Designing a nanobody against an alphaproteobacterial STAS domain protein

A methionine in the loop near the target's N-terminus lies amid tyrosine, glutamine and tryptophan side chains of the starting nanobody. From there the site runs along a strand to a helix and across to the C-terminal tail. The target is a STAS domain-containing protein from Alphaproteobacteria, possibly a single domain of it. All structures and outcomes here are model predictions, with nothing measured in a laboratory.

Target sequence: MRKERHMNRLVALPERLDHDAARDLHAELAIHRGFNLVIDGSSVRVVGALAAQVLVAAARDWGVQNTTLSVATSIAMKSDLERLGVLDELSIQEAI

Starting nanobody: QVQLVESGGGVVQPGRSLRLSCAASGSISSIYEVGWYRQAPGKQRELVASILLLFGEINYADSVKGRFTISRDNSKNTMYLQMNSLKPEDTAVYYCYAQVVARGSSGFPRDKPYWGQGTQVTVSS

Structure prediction before any mutation:
């Protein structure tokens, strides 16, 4: 089974991005380093500060790697990221 | 399990067109990306075109931009590759692929790509 670097990988976020989910998200993102990545946050209901920082750090890291990290958000996820002041750090793309 | 079946390959003269089809069946609701790779003899498999379904984003290899068009018919679970202005260097086995998210993972599902068996395209005088 061969994975191509230009293929997108996908990480689907759980409903609650709390402290435990932030740790799991950090570990999961490390698996996909070096590949274009889609983060599907369409089911997210709440974003904690630690998970937001994990997402921001990932966005910066993917940028340095010259790979893309694109994020689809729910309304709630977008609202929480805006309240936490980090929405513009992420490459938000509208799902179709 | 996802099954992919390609069709539409053949032998054509340079400058002619072919249309490849890839029909998907099985557990297709978890597919998040589809596309085409090709492999010429003695070369590595290379991306031709892809669709990232969540965003509707289409990507092409530089060597085929402007000549090839990928499209999808959601009602038939079929994607297409329209190949115009074919050149001898387009000769290859063309594979469709689908990336799926495996269900049942603890909070973070894992990718699993599926491949068709391939269809031969030969562009020769």
């Amino acid at each position: 089974m061969r994975k191509e670097r230009h293929m997108n990988r996908l990480v689907a976020l759980p409903e609650r991005l709390d402290h435990d989910a932030a740790r799991d998200l950090h570990a999961e993102l490390a698996i996909h380093r070096g590949f274009n990545l889609v983060i599907d946050g369409s089911s997210v209901r709440v974003v904690g500060a630690l998970a937001a920082q994990v997402l921001v750090a990932a966005a910066r890291d993917w940028g340095v790697q010259n790979t893309t990290l694109s994020v689809a958000t729910s309304i709630a996820m977008k609202s929480d990221l805006e309240r936490l002041g980090v929405l513009d750090e992420l490459s938000i793309q509208e799902a179709i | 399990q996802v099954q992919l079946v390609e069709s539409g390959g053949g032998v054509v003269q340079p400058g002619r067109s072919l249309r490849l089809s890839c029909a998907a069946s099985g557990s297709i609701s978890s597919i998040y990306e589809v596309g085409w790779y090709r492999q010429a003899p003695g070369k590595q498999r290379e991306l031709v075109a892809s669709i990232l379904l969540l965003f509707g984003e289409i990507n092409y290899a530089d060597s085929v931009k402007g000549r090839f068009t990928i499209s999808r018919d959601n009602s038939k679970n079929t994607m297409y590759l329209q190949m115009n202005s074919l050149k001898p260097e387009d000769t290859a086995v063309y594979y469709c692929y689908a990336q799926v998210v495996a269900r049942g993972s603890s909070g973070f599902p894992r990718d699993k790509p599926y491949w068709g068996q391939g269809t031969q395209v030969t562009v020769s005088s």

Residues are numbered sequentially along each chain, with no antibody scheme. Every substitution is in the binder, and each trial is compared with the current lead, initially the starting nanobody.

1. What does L52→I + P109→G do? The pair is computed to be favorable and becomes the current lead. In CDR3, proline rested against target A12, whereas glycine forms a backbone-to-backbone hydrogen bond with it. Glycine has the amide hydrogen that proline lacks, which may help, and binder D111 also pairs its backbone with target L10. In CDR2, L52 touched target N8 and V38, while isoleucine only grazes N8. Neither substitution is tested alone.

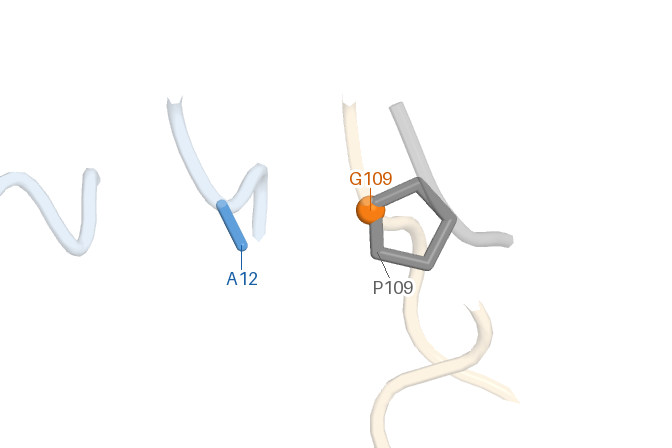
P109→G beside target A12, with the old side chain in gray, the new one in orange and target residues in blue. Throughout, dashed lines are the polar contacts of just the one model drawn; the text goes by what most predictions agree on, which may be fewer bonds.

2. How does Y32→F + V101→T + R103→Y fare? It comes out far ahead in the prediction, and all three are carried forward. Position 32 in CDR1 and position 101 in CDR3 stay against target L10. R103 hydrogen-bonded to the backbone of target L13, while tyrosine lies on A12. Binder E33 also regains a hydrogen bond to target N8. Better cover of the strand's nonpolar side chains may contribute, but the credit belongs to the set.

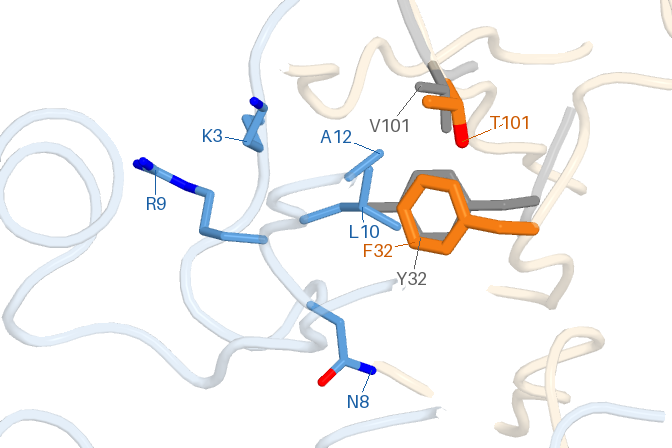
Y32→F and V101→T with target K3, N8, R9, L10 and A12.

3. What happens with F32→W? This substitution is computed to be favorable and joins the current lead. Phenylalanine met only target L10, while tryptophan spreads across N8, R9, L10 and V38. The larger ring probably helps by covering the end of one strand and reaching another. Binder F108 also picks up target L17.

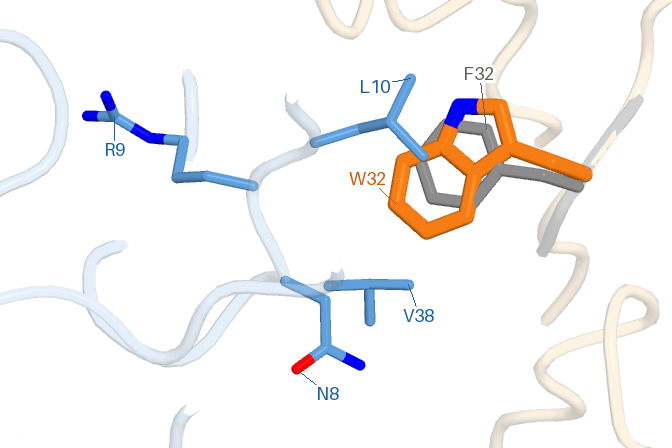
F32→W with target N8, R9, L10 and V38.

4. And G56→E + Y103→W? The prediction is about level, so the current lead stays. Glutamate in CDR2 leans on target I96, which glycine hardly reached, and tryptophan adds target L13 to the A12 contact tyrosine had. Binder I52 loses target V38. Together, the bigger side chains bring no net benefit.

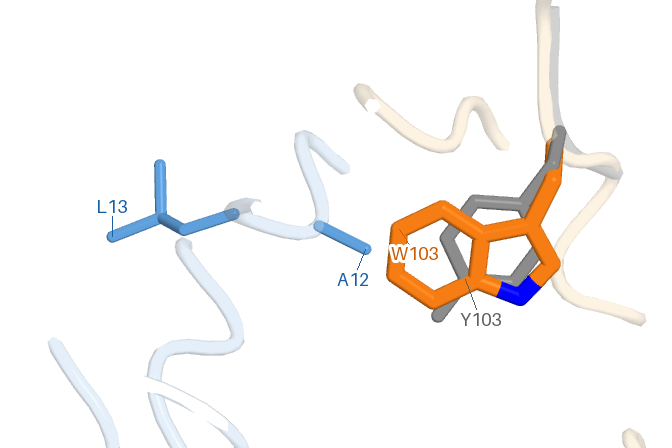
Y103→W with target A12 and L13.

5. Does S106→L matter? It is computed to be neutral and is not kept. Serine and leucine at this CDR3 position both just brush D24 and E28 on the target helix. Leucine apparently finds no nonpolar surface to bury itself against.

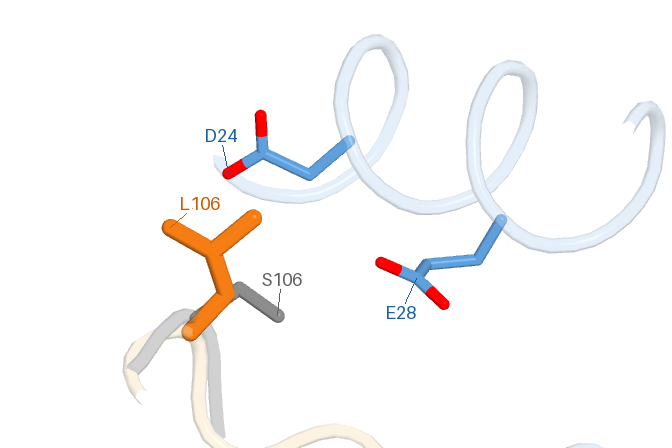
S106→L with target D24 and E28.

6. What comes of E33→D + F55→Y + F108→M? The set roughly ties with the current lead, which is retained. The shorter aspartate loses the CDR1 hydrogen bond to target N8. In CDR2, tyrosine keeps target A72 and Q93 but leaves V38. In CDR3, methionine holds on to target P14, D24 and L25, trading L13, L17 and E28 for V11 and A21. A flexible nonpolar chain seems able to stand in for the ring between strand and helix, at least in this combination.

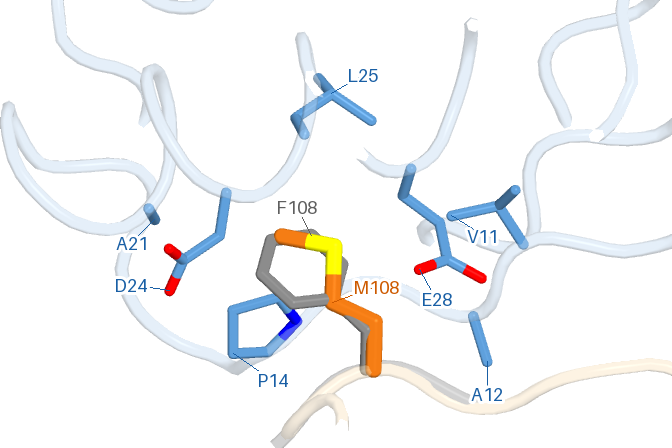
F108→M with target V11, A12, P14, A21, D24, L25 and E28.

7. How does Q99→Y compare? It comes out behind in the prediction and is dropped. This CDR3 glutamine lies against target M7 and hydrogen-bonds to the backbone of N8, while tyrosine scarcely reaches either. Binder Y37 and R45, in the framework, also lose target E4. A slim amide probably fits the N-terminal loop in a way that a rigid ring cannot.

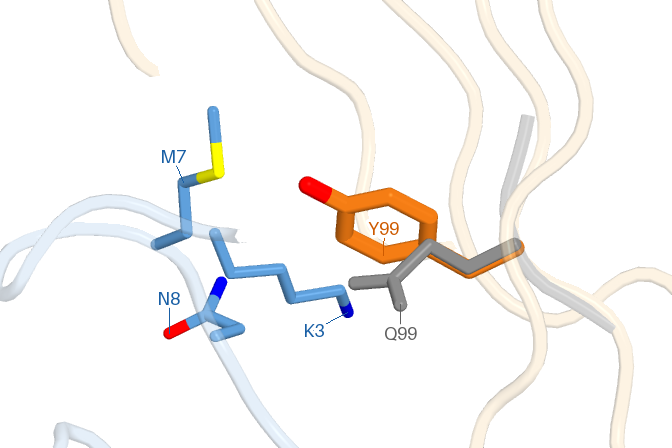
Q99→Y with target K3, M7 and N8.

8. What about L54→D + S106→A? The pair is computed to be unfavorable and is set aside. Aspartate preserves the CDR2 backbone hydrogen bond with target I96 but loses leucine's contact with target D40. Alanine, like serine, stays at the fringe of the site. An acid near D40 is the likelier cause, though the pair does not isolate it.

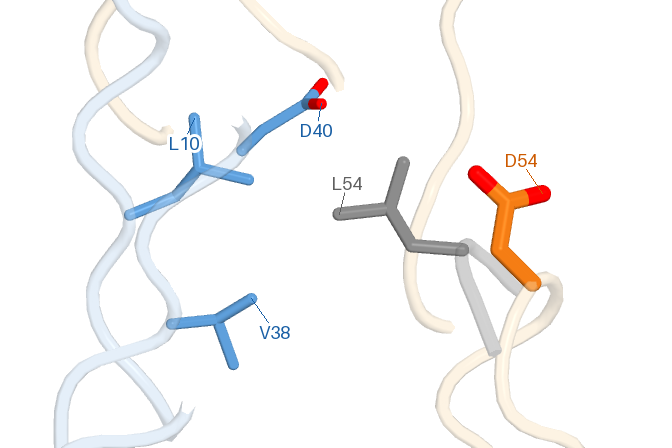
L54→D with target L10, V38 and D40.

9. What is the effect of R110→N? The prediction hardly moves, and arginine stays. Its salt bridge from CDR3 to target E28 gives way to hydrogen bonds from asparagine to target E28 and H32. A neutral polar group seems to serve this part of the helix as well as a positive charge does.

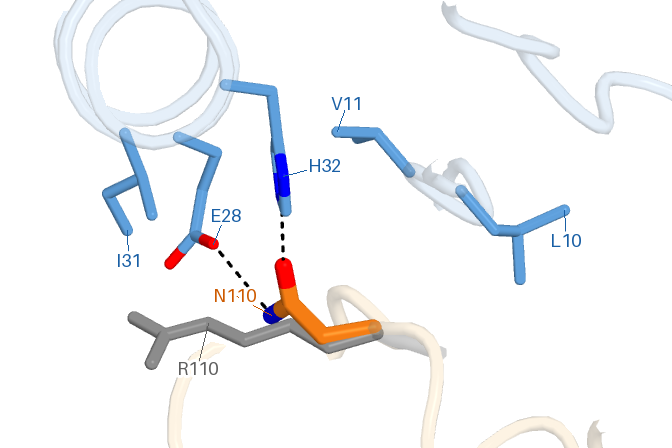
R110→N with target L10, V11, E28, I31 and H32.

10. Where does F55→H land? It comes out about even with the current lead and is not adopted. Phenylalanine touches target V38, A72 and Q93, whereas the smaller, more polar histidine keeps only Q93. Neighboring binder L54 picks up target A72, which may offset the loss.

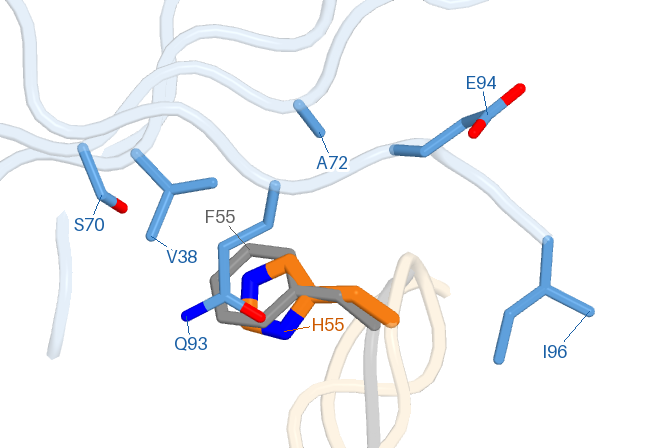
F55→H with target V38, S70, A72, Q93, E94 and I96.

11. What follows from E33→Y + G109→D? The design falls far behind in the prediction and is discarded. In the current lead, E33 hydrogen-bonds to target N8 and G109 to the backbone of target A12. The variant cannot be placed on the target with confidence, so there are no new contacts to read. Added bulk at either spot could be responsible.

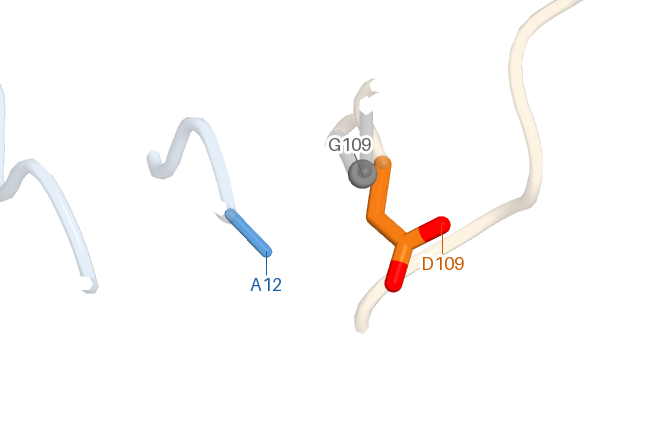
G109→D with target A12.

12. How does W32→D + F55→Y + D111→Q turn out? It is computed to be strongly unfavorable, and the current lead stands. Of tryptophan's broad footprint, aspartate retains only target L10, and tyrosine touches only target Q93. Glutamine at 111 preserves the contact with target R9 and the hydrogen bond to the L10 backbone, but forfeits the salt bridge to K3. Since F55→Y also appears in the neutral trial 6, the lost ring and lost charge are the stronger suspects.

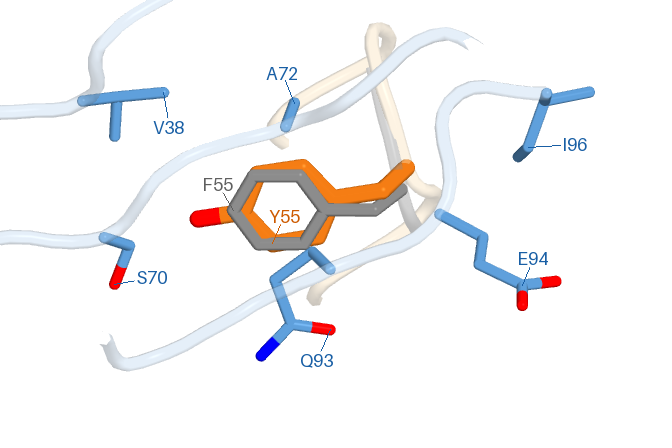
F55→Y with target V38, S70, A72, Q93, E94 and I96.

13. What does Q99→I + G109→F bring? The pair comes out far behind in the prediction and is not kept. No reliable binding arrangement emerges to replace glutamine's hold on target M7 and N8 or glycine's bond to A12. Isoleucine cannot make a side-chain hydrogen bond, and phenylalanine may crowd the strand, but their effects cannot be separated.

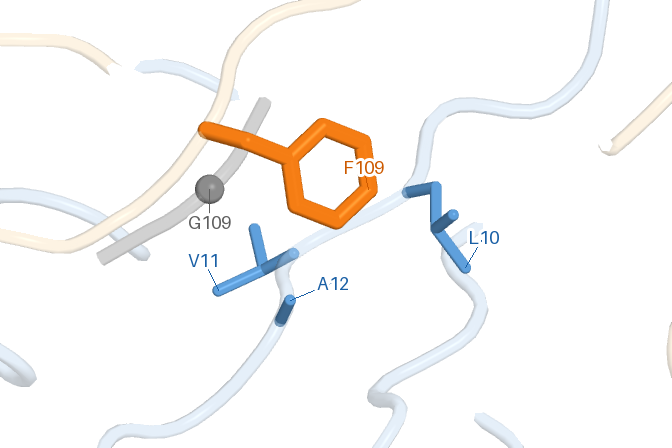
G109→F with target L10, V11 and A12.

14. And L54→I + G56→D + D111→T? The combination is computed to be unfavorable, leaving the current lead in place. Isoleucine reproduces leucine's contacts with target D40 and I96, and aspartate settles against I96. Threonine still meets target R9 but loses both the K3 salt bridge and the hydrogen bond to the L10 backbone. Those losses offer the most direct explanation, though D111→T is not tested alone.

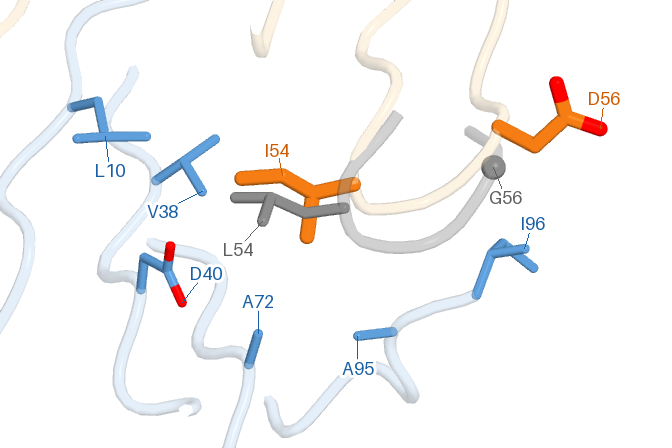
L54→I and G56→D with target L10, V38, D40, A72, A95 and I96.

15. What happens under F55→Y + F108→P + G109→F? The prediction puts it far behind, and it is dropped. Tyrosine still reaches target A72 and Q93, but the binder shifts on the target, and neither 108 nor 109 keeps a stable contact. Gone are F108's seat against the helix and G109's bond to target A12. Reshaping this CDR3 segment probably does the damage, with either substitution or both to blame.

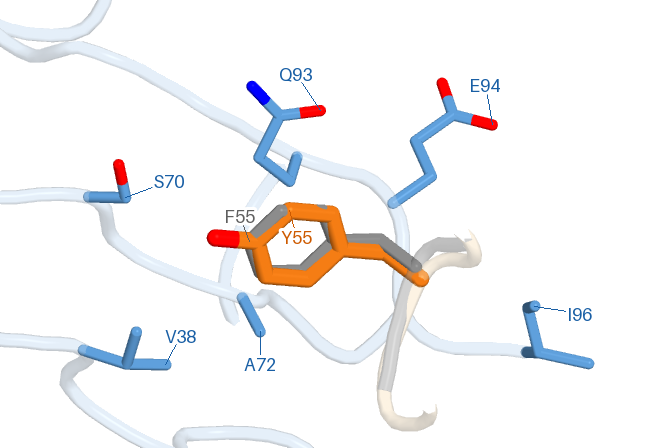
F55→Y with target V38, S70, A72, Q93, E94 and I96.

16. How does L54→E + T101→Q do? It is computed to be highly unfavorable and is not carried forward. Glutamate keeps the backbone bond with target I96 and touches A95, but puts a negative charge near target D40, where leucine rested. Glutamine keeps threonine's contact with target L10 and adds A12. Charge repulsion is a plausible cause, consistent with trial 8, although glutamine may contribute.

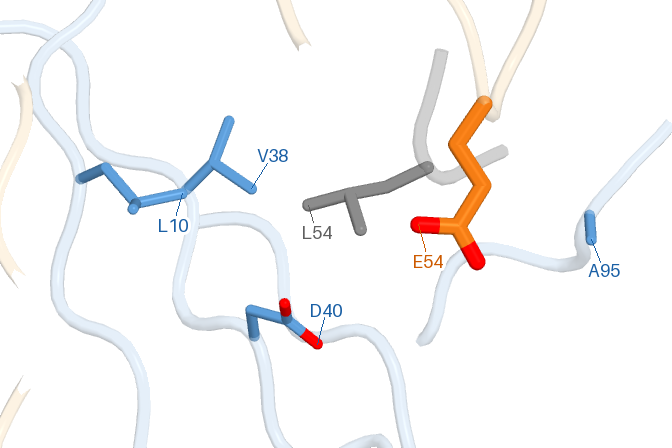
L54→E with target L10, V38, D40 and A95.

17. What does F55→A change? The outcome is about level in the prediction, so phenylalanine stays. Alanine gives up target V38 and A72 and touches only Q93, while binder L54 again takes up A72. With histidine also neutral, the ring appears to add little despite its contacts.

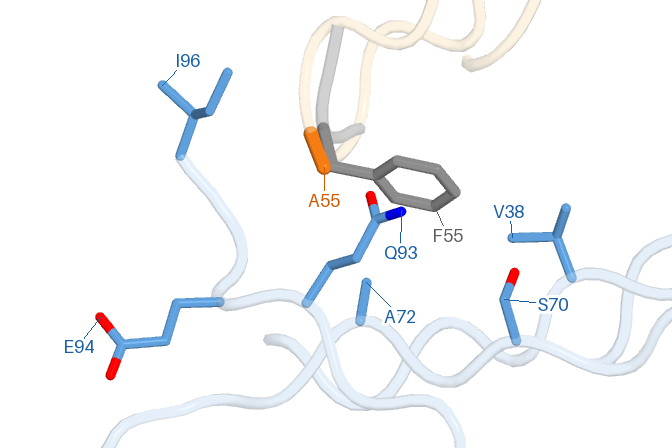
F55→A with target V38, S70, A72, Q93, E94 and I96.

The best design overall is the one from trial 3, carrying Y32→W + L52→I + V101→T + R103→Y + P109→G. It comes out far ahead of the starting nanobody in the prediction, with a confidently modelled interface.

Final nanobody: QVQLVESGGGVVQPGRSLRLSCAASGSISSIWEVGWYRQAPGKQRELVASIILLFGEINYADSVKGRFTISRDNSKNTMYLQMNSLKPEDTAVYYCYAQVTAYGSSGFGRDKPYWGQGTQVTVSS

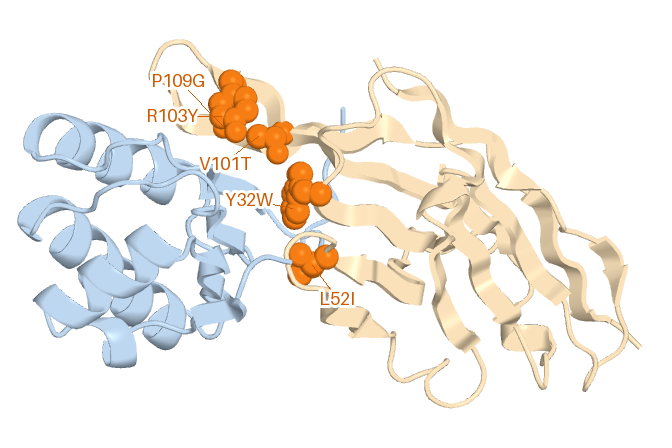
The whole final complex, with the target in pale blue, the binder in pale orange and side chains that differ from the start as orange spheres.

What the predictions favor is a binder that follows the target's N-terminal loop and first strand closely. The clearest preferences, each from a single substitution, are tryptophan over phenylalanine at binder position 32, spanning target N8 to L10 and V38, and glutamine over tyrosine at 99, beside target M7 and N8.

Combined substitutions suggest the rest. Glycine at binder 109 pairs with the backbone of target A12, while T101 and Y103 cover target L10 and A12. Aspartate at 111 meets target K3 and the L10 backbone. Position 108 suits a sizable nonpolar side chain, phenylalanine or perhaps methionine, against target P14 and L25, and leucine at 54 suits the spot beside target D40. Binder positions 55, 106 and 110 tolerate the single replacements tried without gaining from them.

The predictions argue against tyrosine at 99 and, less directly, against an acid at 32 or 54, loss of the aspartate at 111, proline at 108, and aspartate or phenylalanine in place of the glycine at 109.